# A helical minibinder against a Vibrio TusA family protein

The binder covered a patch of helices and an adjoining loop on a Vibrio sulfurtransferase of the TusA family. This surface had a hydrophobic center of proline, methionine and leucines, with a charged and largely basic rim. The structures and effects described here all came from a prediction model, and real binding may differ.

Target sequence: MADNLLDLRSERCPMALLLAKRFIKKHTSNTMIGILVQDKSSCHDIERYIKAQGFAYSIEHDEGECLISLKKDN

Starting binder, 77 residues: SERERAEDVEIFLRFLGRFARRQSPEIRRALERLAAAVRRGAAALRPLYDYFERNARRMSDPGQVESAIRFLEELLQ

A model of the two together, with the target as the first chain:
């Protein structure tokens, strides 16, 4: 169940982006993926990566954390 | 795969470029050119990947960032 959620709240640049990329790459197409991030620079880097890949995504900000939700569509 | 390793290396090089921006425009441009060369497969990938993979967890430390820039300067000679 939680296999599609990656908690990166303890990570900073550049490790957060690297781990997010690797996590996204290991999932199959049409998978919903969640990524929790606290570092604002890392949230921005991950969003940029996801946008460049063309995935549909949304970001929710709550009390200094960001939750990135995306659908991996290849 | 080789493509995935190149992507990892590019991530590290772009991260280092942010720090070089504050110190030297020449180093920043060299890092940007190296990232592009890695993406095109025109630069030796293995030494870069091995270095970054070994040091990934410490790359947030300013001291490690300085060592990484020095490593890259030597590689680019």
């Amino acid at each position: 169940m939680a296999d599609n959620l990656l908690d990166l709240r303890s990570e900073r640049c550049p490790m957060a982006l690297l781990l997010a990329k690797r996590f996204i790459k290991k999932h199959t197409s049409n998978t919903m993926i969640g990524i929790l991030v606290q570092d604002k620079s890392s949230c921005h880097d991950i969003e940029r990566y996801i946008k460049a890949q063309g995935f549909a995504y949304s970001i929710e900000h709550d009390e200094g954390e960001c939750l990135i939700s995306l659908k991996k569509d290849n | 795969s080789e493509r995935e390793r190149a992507e990892d290396v590019e991530i590290f090089l772009r991260f280092l470029g942010r720090f070089a921006r504050r110190q030297s425009p020449e180093i920043r441009r060299a890092l940007e050119r190296l990232a592009a060369a890695v993406r095109r497969g025109a630069a030796a990938l293995r030494p870069l990947y091995d270095y970054f993979e070994r040091n990934a967890r410490r790359m947030s430390d300013p001291g490690q960032v300085e060592s990484a820039i020095r490593f890259l300067e030597e590689l680019l000679q």

At the outset, binder helix 1 lay across the patch, with support from helix 3 and the loop after it. Each step made two substitutions in the binder and was compared with the reference, the best design up to that point. Substitutions were carried forward only when the variant became the new reference.

## Helix 4 and the charged rim

Step 1 combined p.Gly63Ala and p.Glu73Gly in helix 4, where neither original residue had a steady contact with the target. The pair was predicted to be strongly deleterious. The model could not place the variant with confidence, and lost contacts offered no explanation. Glycine within a helix tends to destabilize it, so the cost may have come through the binder's fold.

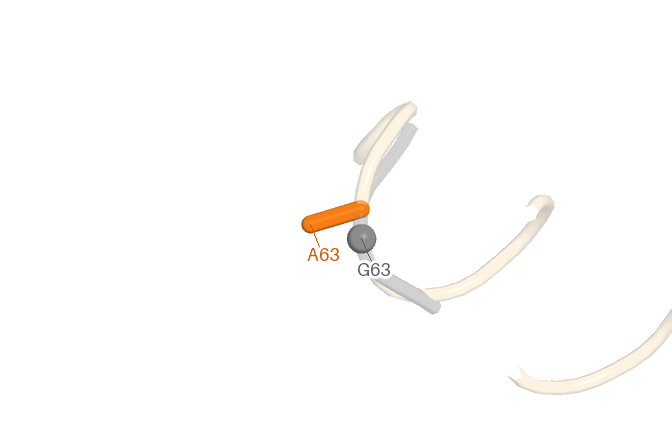
The p.Gly63Ala variant laid onto the reference pose, with the old side chain in gray, the new one in orange and no target residue (blue in the close-ups) near enough to draw. Each close-up shows one of several predicted models, with close polar atoms joined by dashes; a bond that most other predictions lack is treated as absent in the text.

Step 2 made p.Arg3His in helix 1 and p.Glu53Asp in helix 3. Arg3 had no lasting target contact, while Glu53 formed a salt bridge with target Arg22. The variant was a much poorer predicted binder, with no reliable pose. Aspartate keeps the charge but is shorter and less suited to a helix, either of which could have mattered.

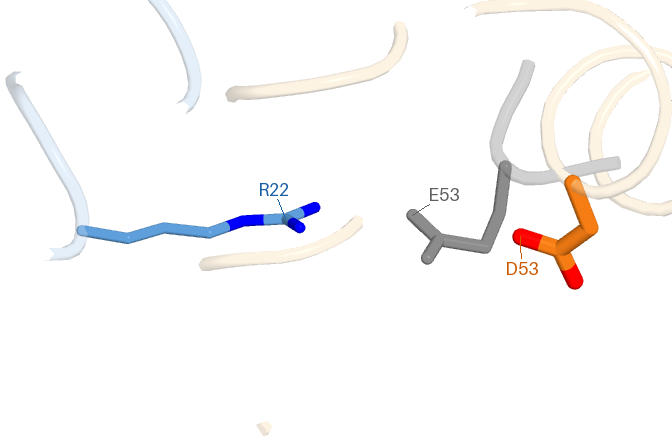
The p.Glu53Asp substitution, shown with target Arg22.

In step 3, p.Asp8Pro replaced a helix 1 residue that rested against target Leu18 and paired with target Lys21 and Arg22. Alongside it, p.Ser60Thr changed a loop residue that only grazed target Arg12, Cys13 and Pro14. The calculation strongly disfavored the result and gave no dependable placement. Proline removed an acid facing basic residues and probably also distorted the helix.

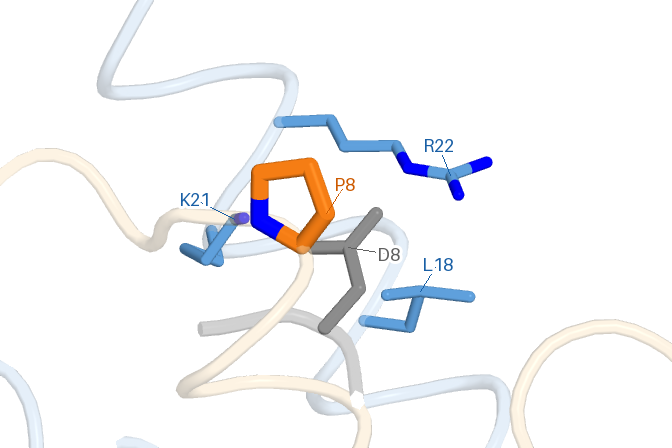
The p.Asp8Pro variant overlaid on the reference pose, with target Leu18, Lys21 and Arg22.

## Helix 1 along the lysines and leucines

Step 4 exchanged glutamates for aromatics through p.Glu7Trp and p.Glu53Tyr. Glu7 in helix 1 had bridged to target Lys21 and Lys25, and Glu53 to target Arg22. This design was predicted to bind more weakly. In a shifted pose, Trp7 lay against target Lys21 and Tyr53 found no steady partner. Binder Glu4 picked up target Lys25, but Ile11 moved from target Leu17 to Pro14, and Phe12 from target Pro14 to Met15. Aromatic packing apparently did not make up for the lost charge pairing.

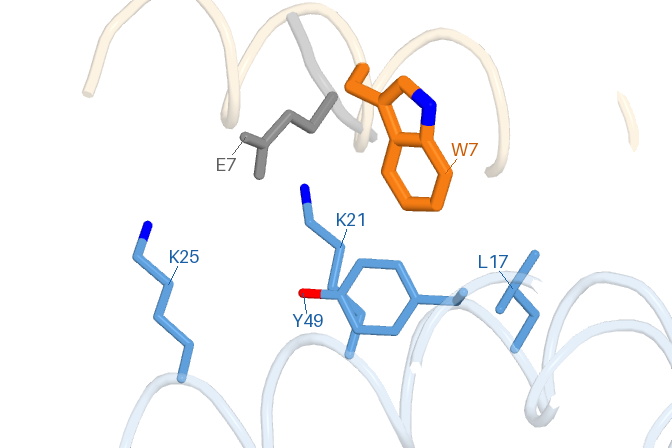
The p.Glu7Trp substitution among target Leu17, Lys21, Lys25 and Tyr49.

Step 5 again changed the lysine-bound Glu7, with p.Glu7Tyr, and added p.Ser60Met at the lightly touching loop position. The variant underperformed badly in silico, and its position on the target was uncertain. Tyrosine cannot balance the lysines' charge, though the longer methionine might also have crowded the target loop.

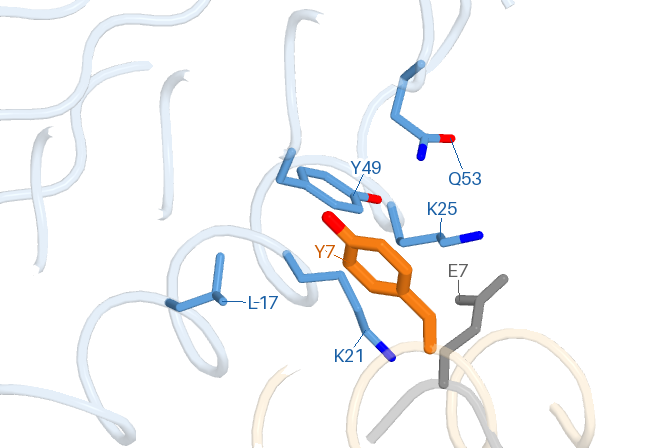
The p.Glu7Tyr variant placed on the reference pose, near target Leu17, Lys21, Lys25 and Tyr49.

Step 6 paired p.Glu4Asp with p.Phe12Trp in helix 1. Glu4 had shared a backbone hydrogen bond with target Lys21, and Phe12 had sat against target Pro14 and Leu18. The combination was predicted to be deleterious, and no trustworthy pose emerged. The larger indole may have fitted the hydrophobic center poorly, but its effect could not be separated from that of the shorter acid.

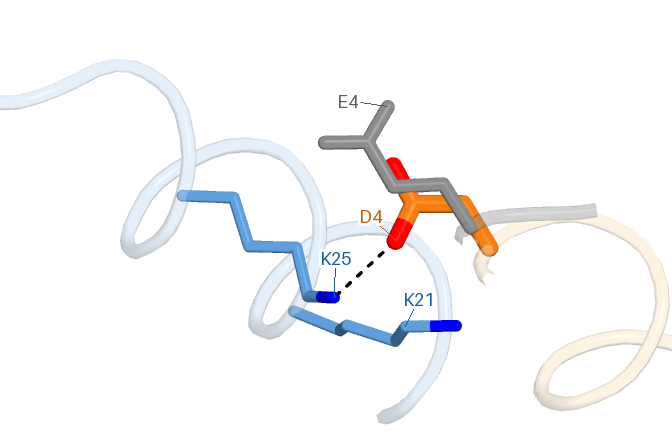
The p.Glu4Asp substitution beside target Lys21 and Lys25.

Step 7 introduced p.Ile11Leu and p.Ala68Ser. Ile11 in helix 1 had packed against target Leu17, whereas Ala68 in helix 4 had no regular target contact. The variant was a better predicted binder and became the reference. Leu11 kept target Leu17 and also reached target Tyr49, while Ser68 stayed clear of the target. As the pose shifted, binder Glu7 settled against target Lys21 and binder Arg14 against target Arg48, despite their like charges. Binder Asp8 and Phe12 left target Leu18, and Glu53 left target Arg22. Leucine branches farther from the backbone than isoleucine and may have suited the site better, although it was not tested alone.

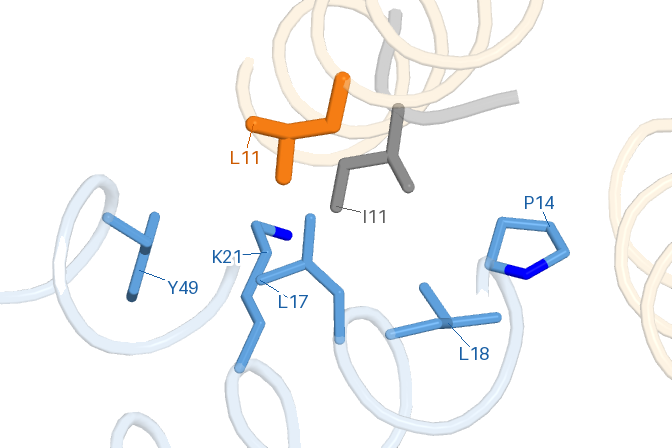
The p.Ile11Leu substitution with target Pro14, Leu17, Leu18, Lys21 and Tyr49.

## Helices 1 and 3 around the target loop

Step 8 made p.Asp50Trp and p.Glu53Ala in helix 3. In the new reference, Asp50 touched target Met15. Glu53 lay against target Glu11, Arg12 and Met15 and hydrogen-bonded to that arginine's backbone, though it shared the glutamate's charge. The calculation disfavored the pair by a wide margin and could not settle on a pose. Alanine cannot make a side-chain hydrogen bond, and tryptophan may have been too bulky beside the methionine.

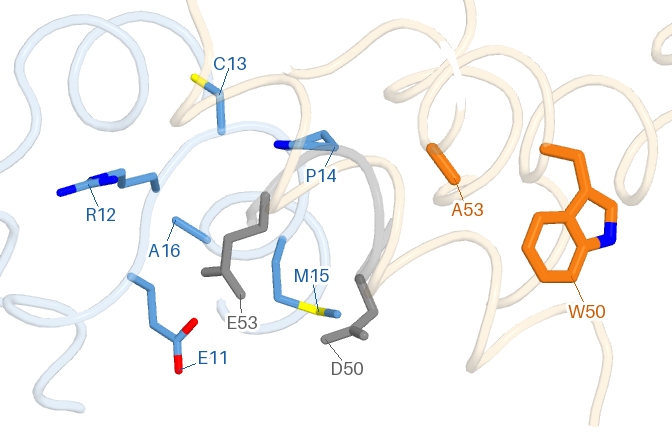
The p.Glu53Ala and p.Asp50Trp variant laid onto the reference pose, with target Glu11, Arg12 and Met15.

Step 9 enlarged central residues of helix 1 with p.Leu11Phe and p.Phe15Tyr. Leu11 had contacted target Leu17 and Tyr49, and Phe15 had covered target Cys13 and Pro14. Predicted binding was much weaker. The new side chains kept the same partners, but the binder moved. Its Asp61 gained a salt bridge to target Arg12 and its Ser67 hydrogen-bonded to the target loop backbone, while its Glu7 lost target Lys21. The added bulk may have pushed helix 1 out of its preferred position.

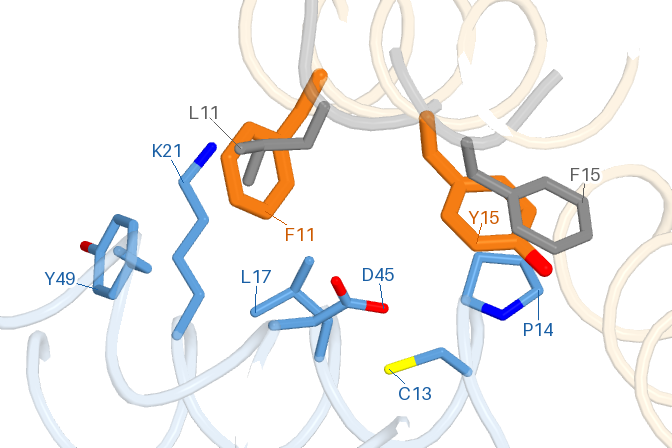
The p.Leu11Phe and p.Phe15Tyr substitutions with target Cys13, Pro14, Leu17 and Tyr49.

Step 10 brought together p.Glu4Arg and p.Arg57Ile. Glu4 now formed a salt bridge with target Arg22, and Arg57 in helix 3 leaned against the similarly charged target Arg12. The change was predicted to be highly deleterious, leaving the binder without a credible placement. Reversing the charge at position 4 probably introduced repulsion from the basic rim, and any relief at position 57 did not offset the loss.

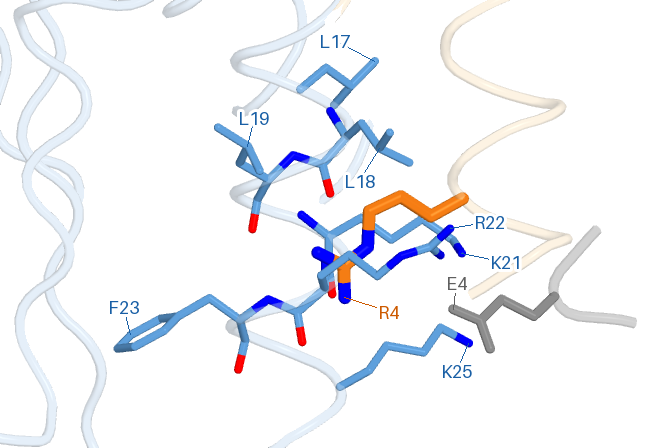
The p.Glu4Arg variant superposed on the reference pose, near target Leu18, Lys21, Arg22 and Lys25.

In step 11, p.Asp8Phe removed the acid paired with target Lys21 and Arg22, and p.Glu53Leu removed the one bonded to the backbone of target Arg12. This design fell far short of the reference in silico and yielded no reliable complex. Hydrophobic side chains presumably left those polar target groups without partners.

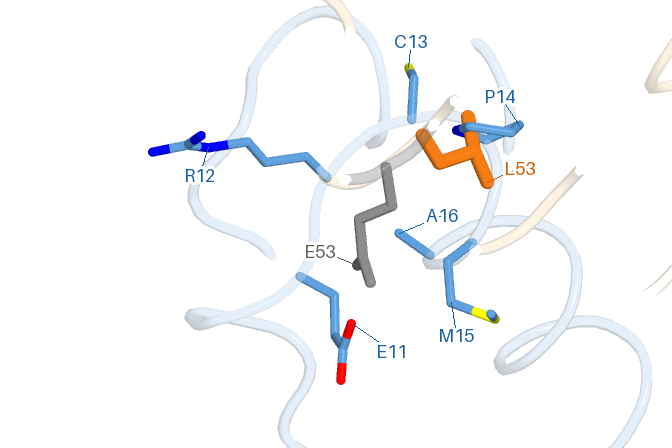
The p.Glu53Leu variant on the reference pose, with target Glu11, Arg12 and Met15.

Step 12 tried p.Asp50Asn at the contact with target Met15 and p.Arg57Met at the contact with target Arg12. It gave a far poorer predicted binder, again without a secure pose. The contacts did not explain this well, since asparagine preserves size and methionine removes a like-charge pairing. The original charges may have helped stabilize helix 3 itself.

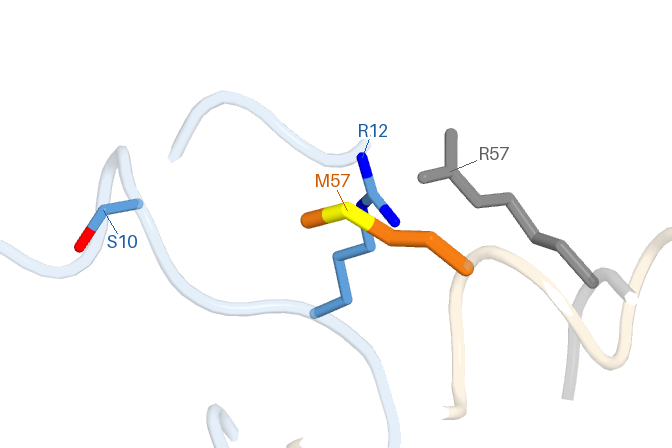
The p.Arg57Met variant overlaid on the reference pose, beside target Ser10 and Arg12.

## Helix 4 and the hydrophobic center

Step 13 combined p.Gly63Ala with p.Gln64Ala, at helix 4 positions that had no steady hold on the target. The pair was predicted to be beneficial, and this variant became the reference. Ala63 packed against target Arg12, and Ala64 brushed target Arg12, Cys13 and Pro14. In the altered pose, binder Asp61 formed a salt bridge with target Arg12 and binder Ser67 bonded to its backbone. Binder Asp8 regained target Leu18 but lost target Arg22, Leu11 left target Tyr49, and Arg46 left target Met15.

Small, helix-favoring alanines may have steadied helix 4 and let it approach the loop. Since p.Gly63Ala had also appeared in step 1, its effect evidently depended on, or was outweighed by, the changes around it.

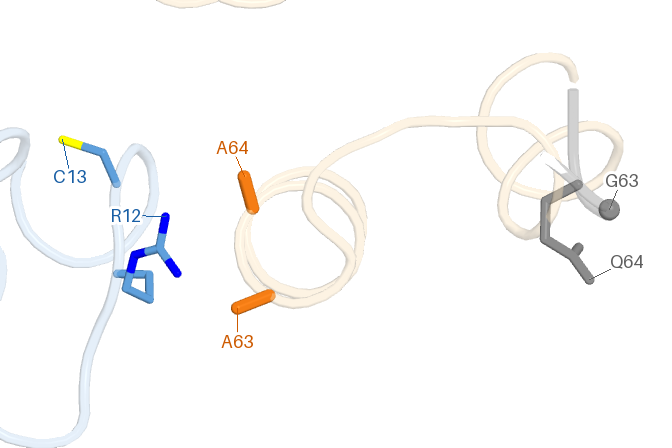
The p.Gln64Ala and p.Gly63Ala substitutions with target Arg12 and Cys13, the old binder laid onto the new pose.

Step 14 made p.Leu11Ala and p.Asp61Thr. Leu11 now lay against target Leu17 and Lys21, and Asp61, in the loop before helix 4, paired with target Arg12. The variant was predicted to bind much more weakly and could not be positioned with confidence. Alanine probably left a gap in the hydrophobic contact, while threonine could not form the salt bridge.

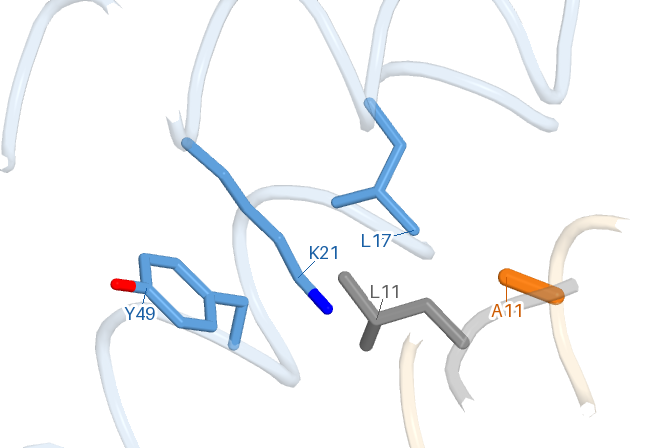
The p.Leu11Ala substitution with target Leu17, Lys21 and Tyr49.

Step 15 introduced p.Asp8Tyr and p.Ala64Trp. Asp8 had touched target Leu18 and paired with target Lys21, and Ala64 had just skimmed the target loop. The calculation heavily disfavored these aromatics, returning no convincing pose. Position 8 again lost its charge, and there was probably little room for tryptophan at position 64.

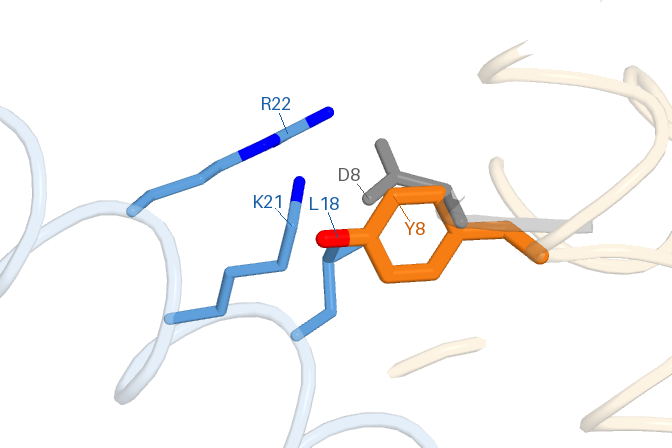
The p.Asp8Tyr variant laid onto the reference pose, with target Leu18, Lys21 and Arg22.

In step 16, p.Glu7Asn replaced the partner of target Lys21 and Lys25, and p.Phe12Tyr altered the ring resting on target Pro14. The design greatly underperformed in silico, with its binding mode left unresolved. A neutral amide is a poor stand-in for a carboxylate between lysines, and the added hydroxyl may have been unwelcome in a nonpolar site.

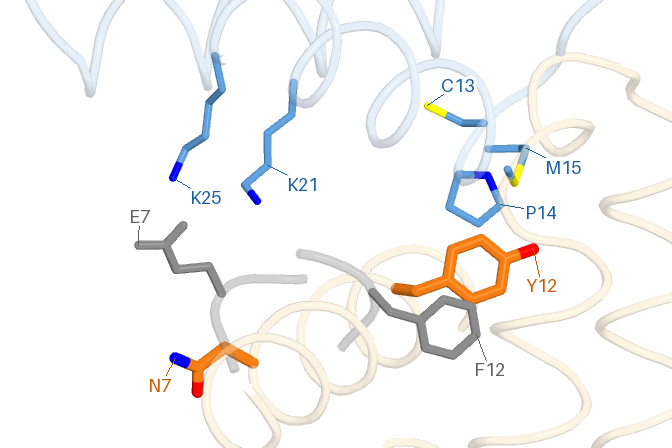
The p.Phe12Tyr and p.Glu7Asn variant on the reference pose, with target Pro14, Met15, Lys21 and Lys25.

Step 17 paired p.Phe52Met in helix 3 with p.Glu73Gly in helix 4, replacing residues that had no consistent target contact. The substitutions were predicted to be strongly deleterious. Met52 reached target Leu18, and Gly73 remained out of contact. The shifted pose restored salt bridges from binder Asp8 and Glu53 to target Arg22, but binder Asp61 lost target Arg12 and binder Arg14 left target Arg48. As in step 1, glycine may have weakened helix 4, and removing the phenylalanine could have loosened the binder's core.

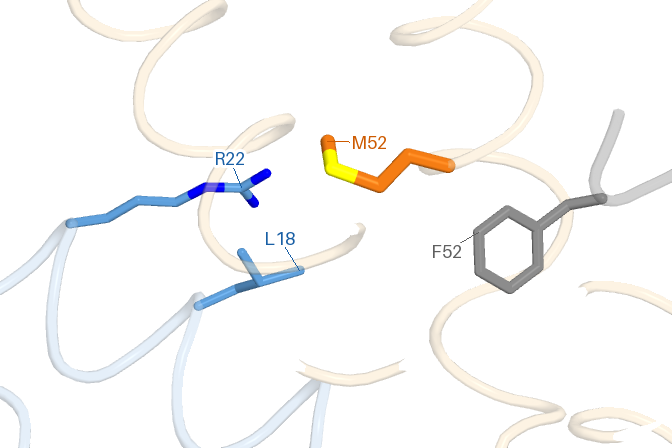
The p.Phe52Met substitution with target Leu18 and Arg22, the old binder laid onto the new pose.

## The interface as a whole

The best design was that of step 13, carrying p.Ile11Leu, p.Gly63Ala, p.Gln64Ala and p.Ala68Ser. It was a far better predicted binder than the starting design, with a confidently modelled interface in which helix 4, rather than helix 3, partnered helix 1.

Final binder: SERERAEDVELFLRFLGRFARRQSPEIRRALERLAAAVRRGAAALRPLYDYFERNARRMSDPAAVESSIRFLEELLQ

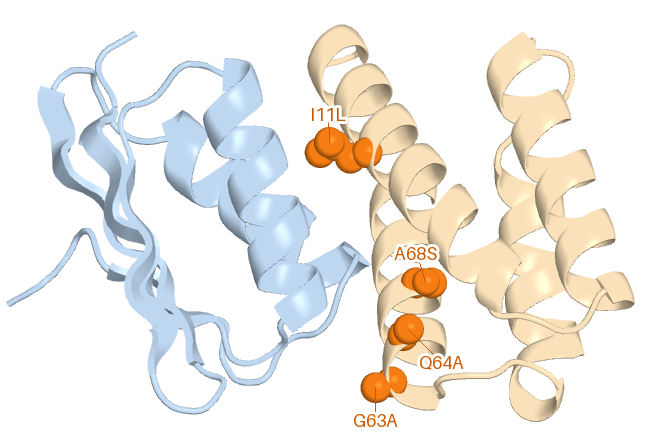
The final complex, with the target in pale blue, the binder in pale orange and the side chains that differ from the start as orange spheres.

Because substitutions came in pairs, preferences at single positions remained inferences. At the center, the predictions favored a medium-sized aliphatic residue, binder Leu11, against target Leu17 and Lys21. They also favored keeping Phe12 on target Pro14 and Phe15 on target Cys13 and Pro14. From helix 4, Phe71 covered target Pro14, Met15 and Leu18, though it was never varied.

Around the rim, the favored design offered complementary charges. Binder Glu7 met target Lys21 and Lys25, Asp8 met target Lys21, Asp61 met target Arg12, and Glu74 met target Arg22. Binder Arg18 and Arg70 paired with target Asp45 and Glu11, respectively. Near the target loop, the predictions favored small side chains: Ala63 and Ala64, with Ser68 against target Pro14 and Ser67 hydrogen-bonding to the backbone of target Arg12, Cys13 and Met15.

The calculation disfavored variants that neutralized or reversed acids facing the basic rim, shrank Leu11, enlarged the central hydrophobic residues or position 64, or put proline or glycine into a helix. It favored a snug nonpolar center framed by matching charges, on helices likely to hold their shape.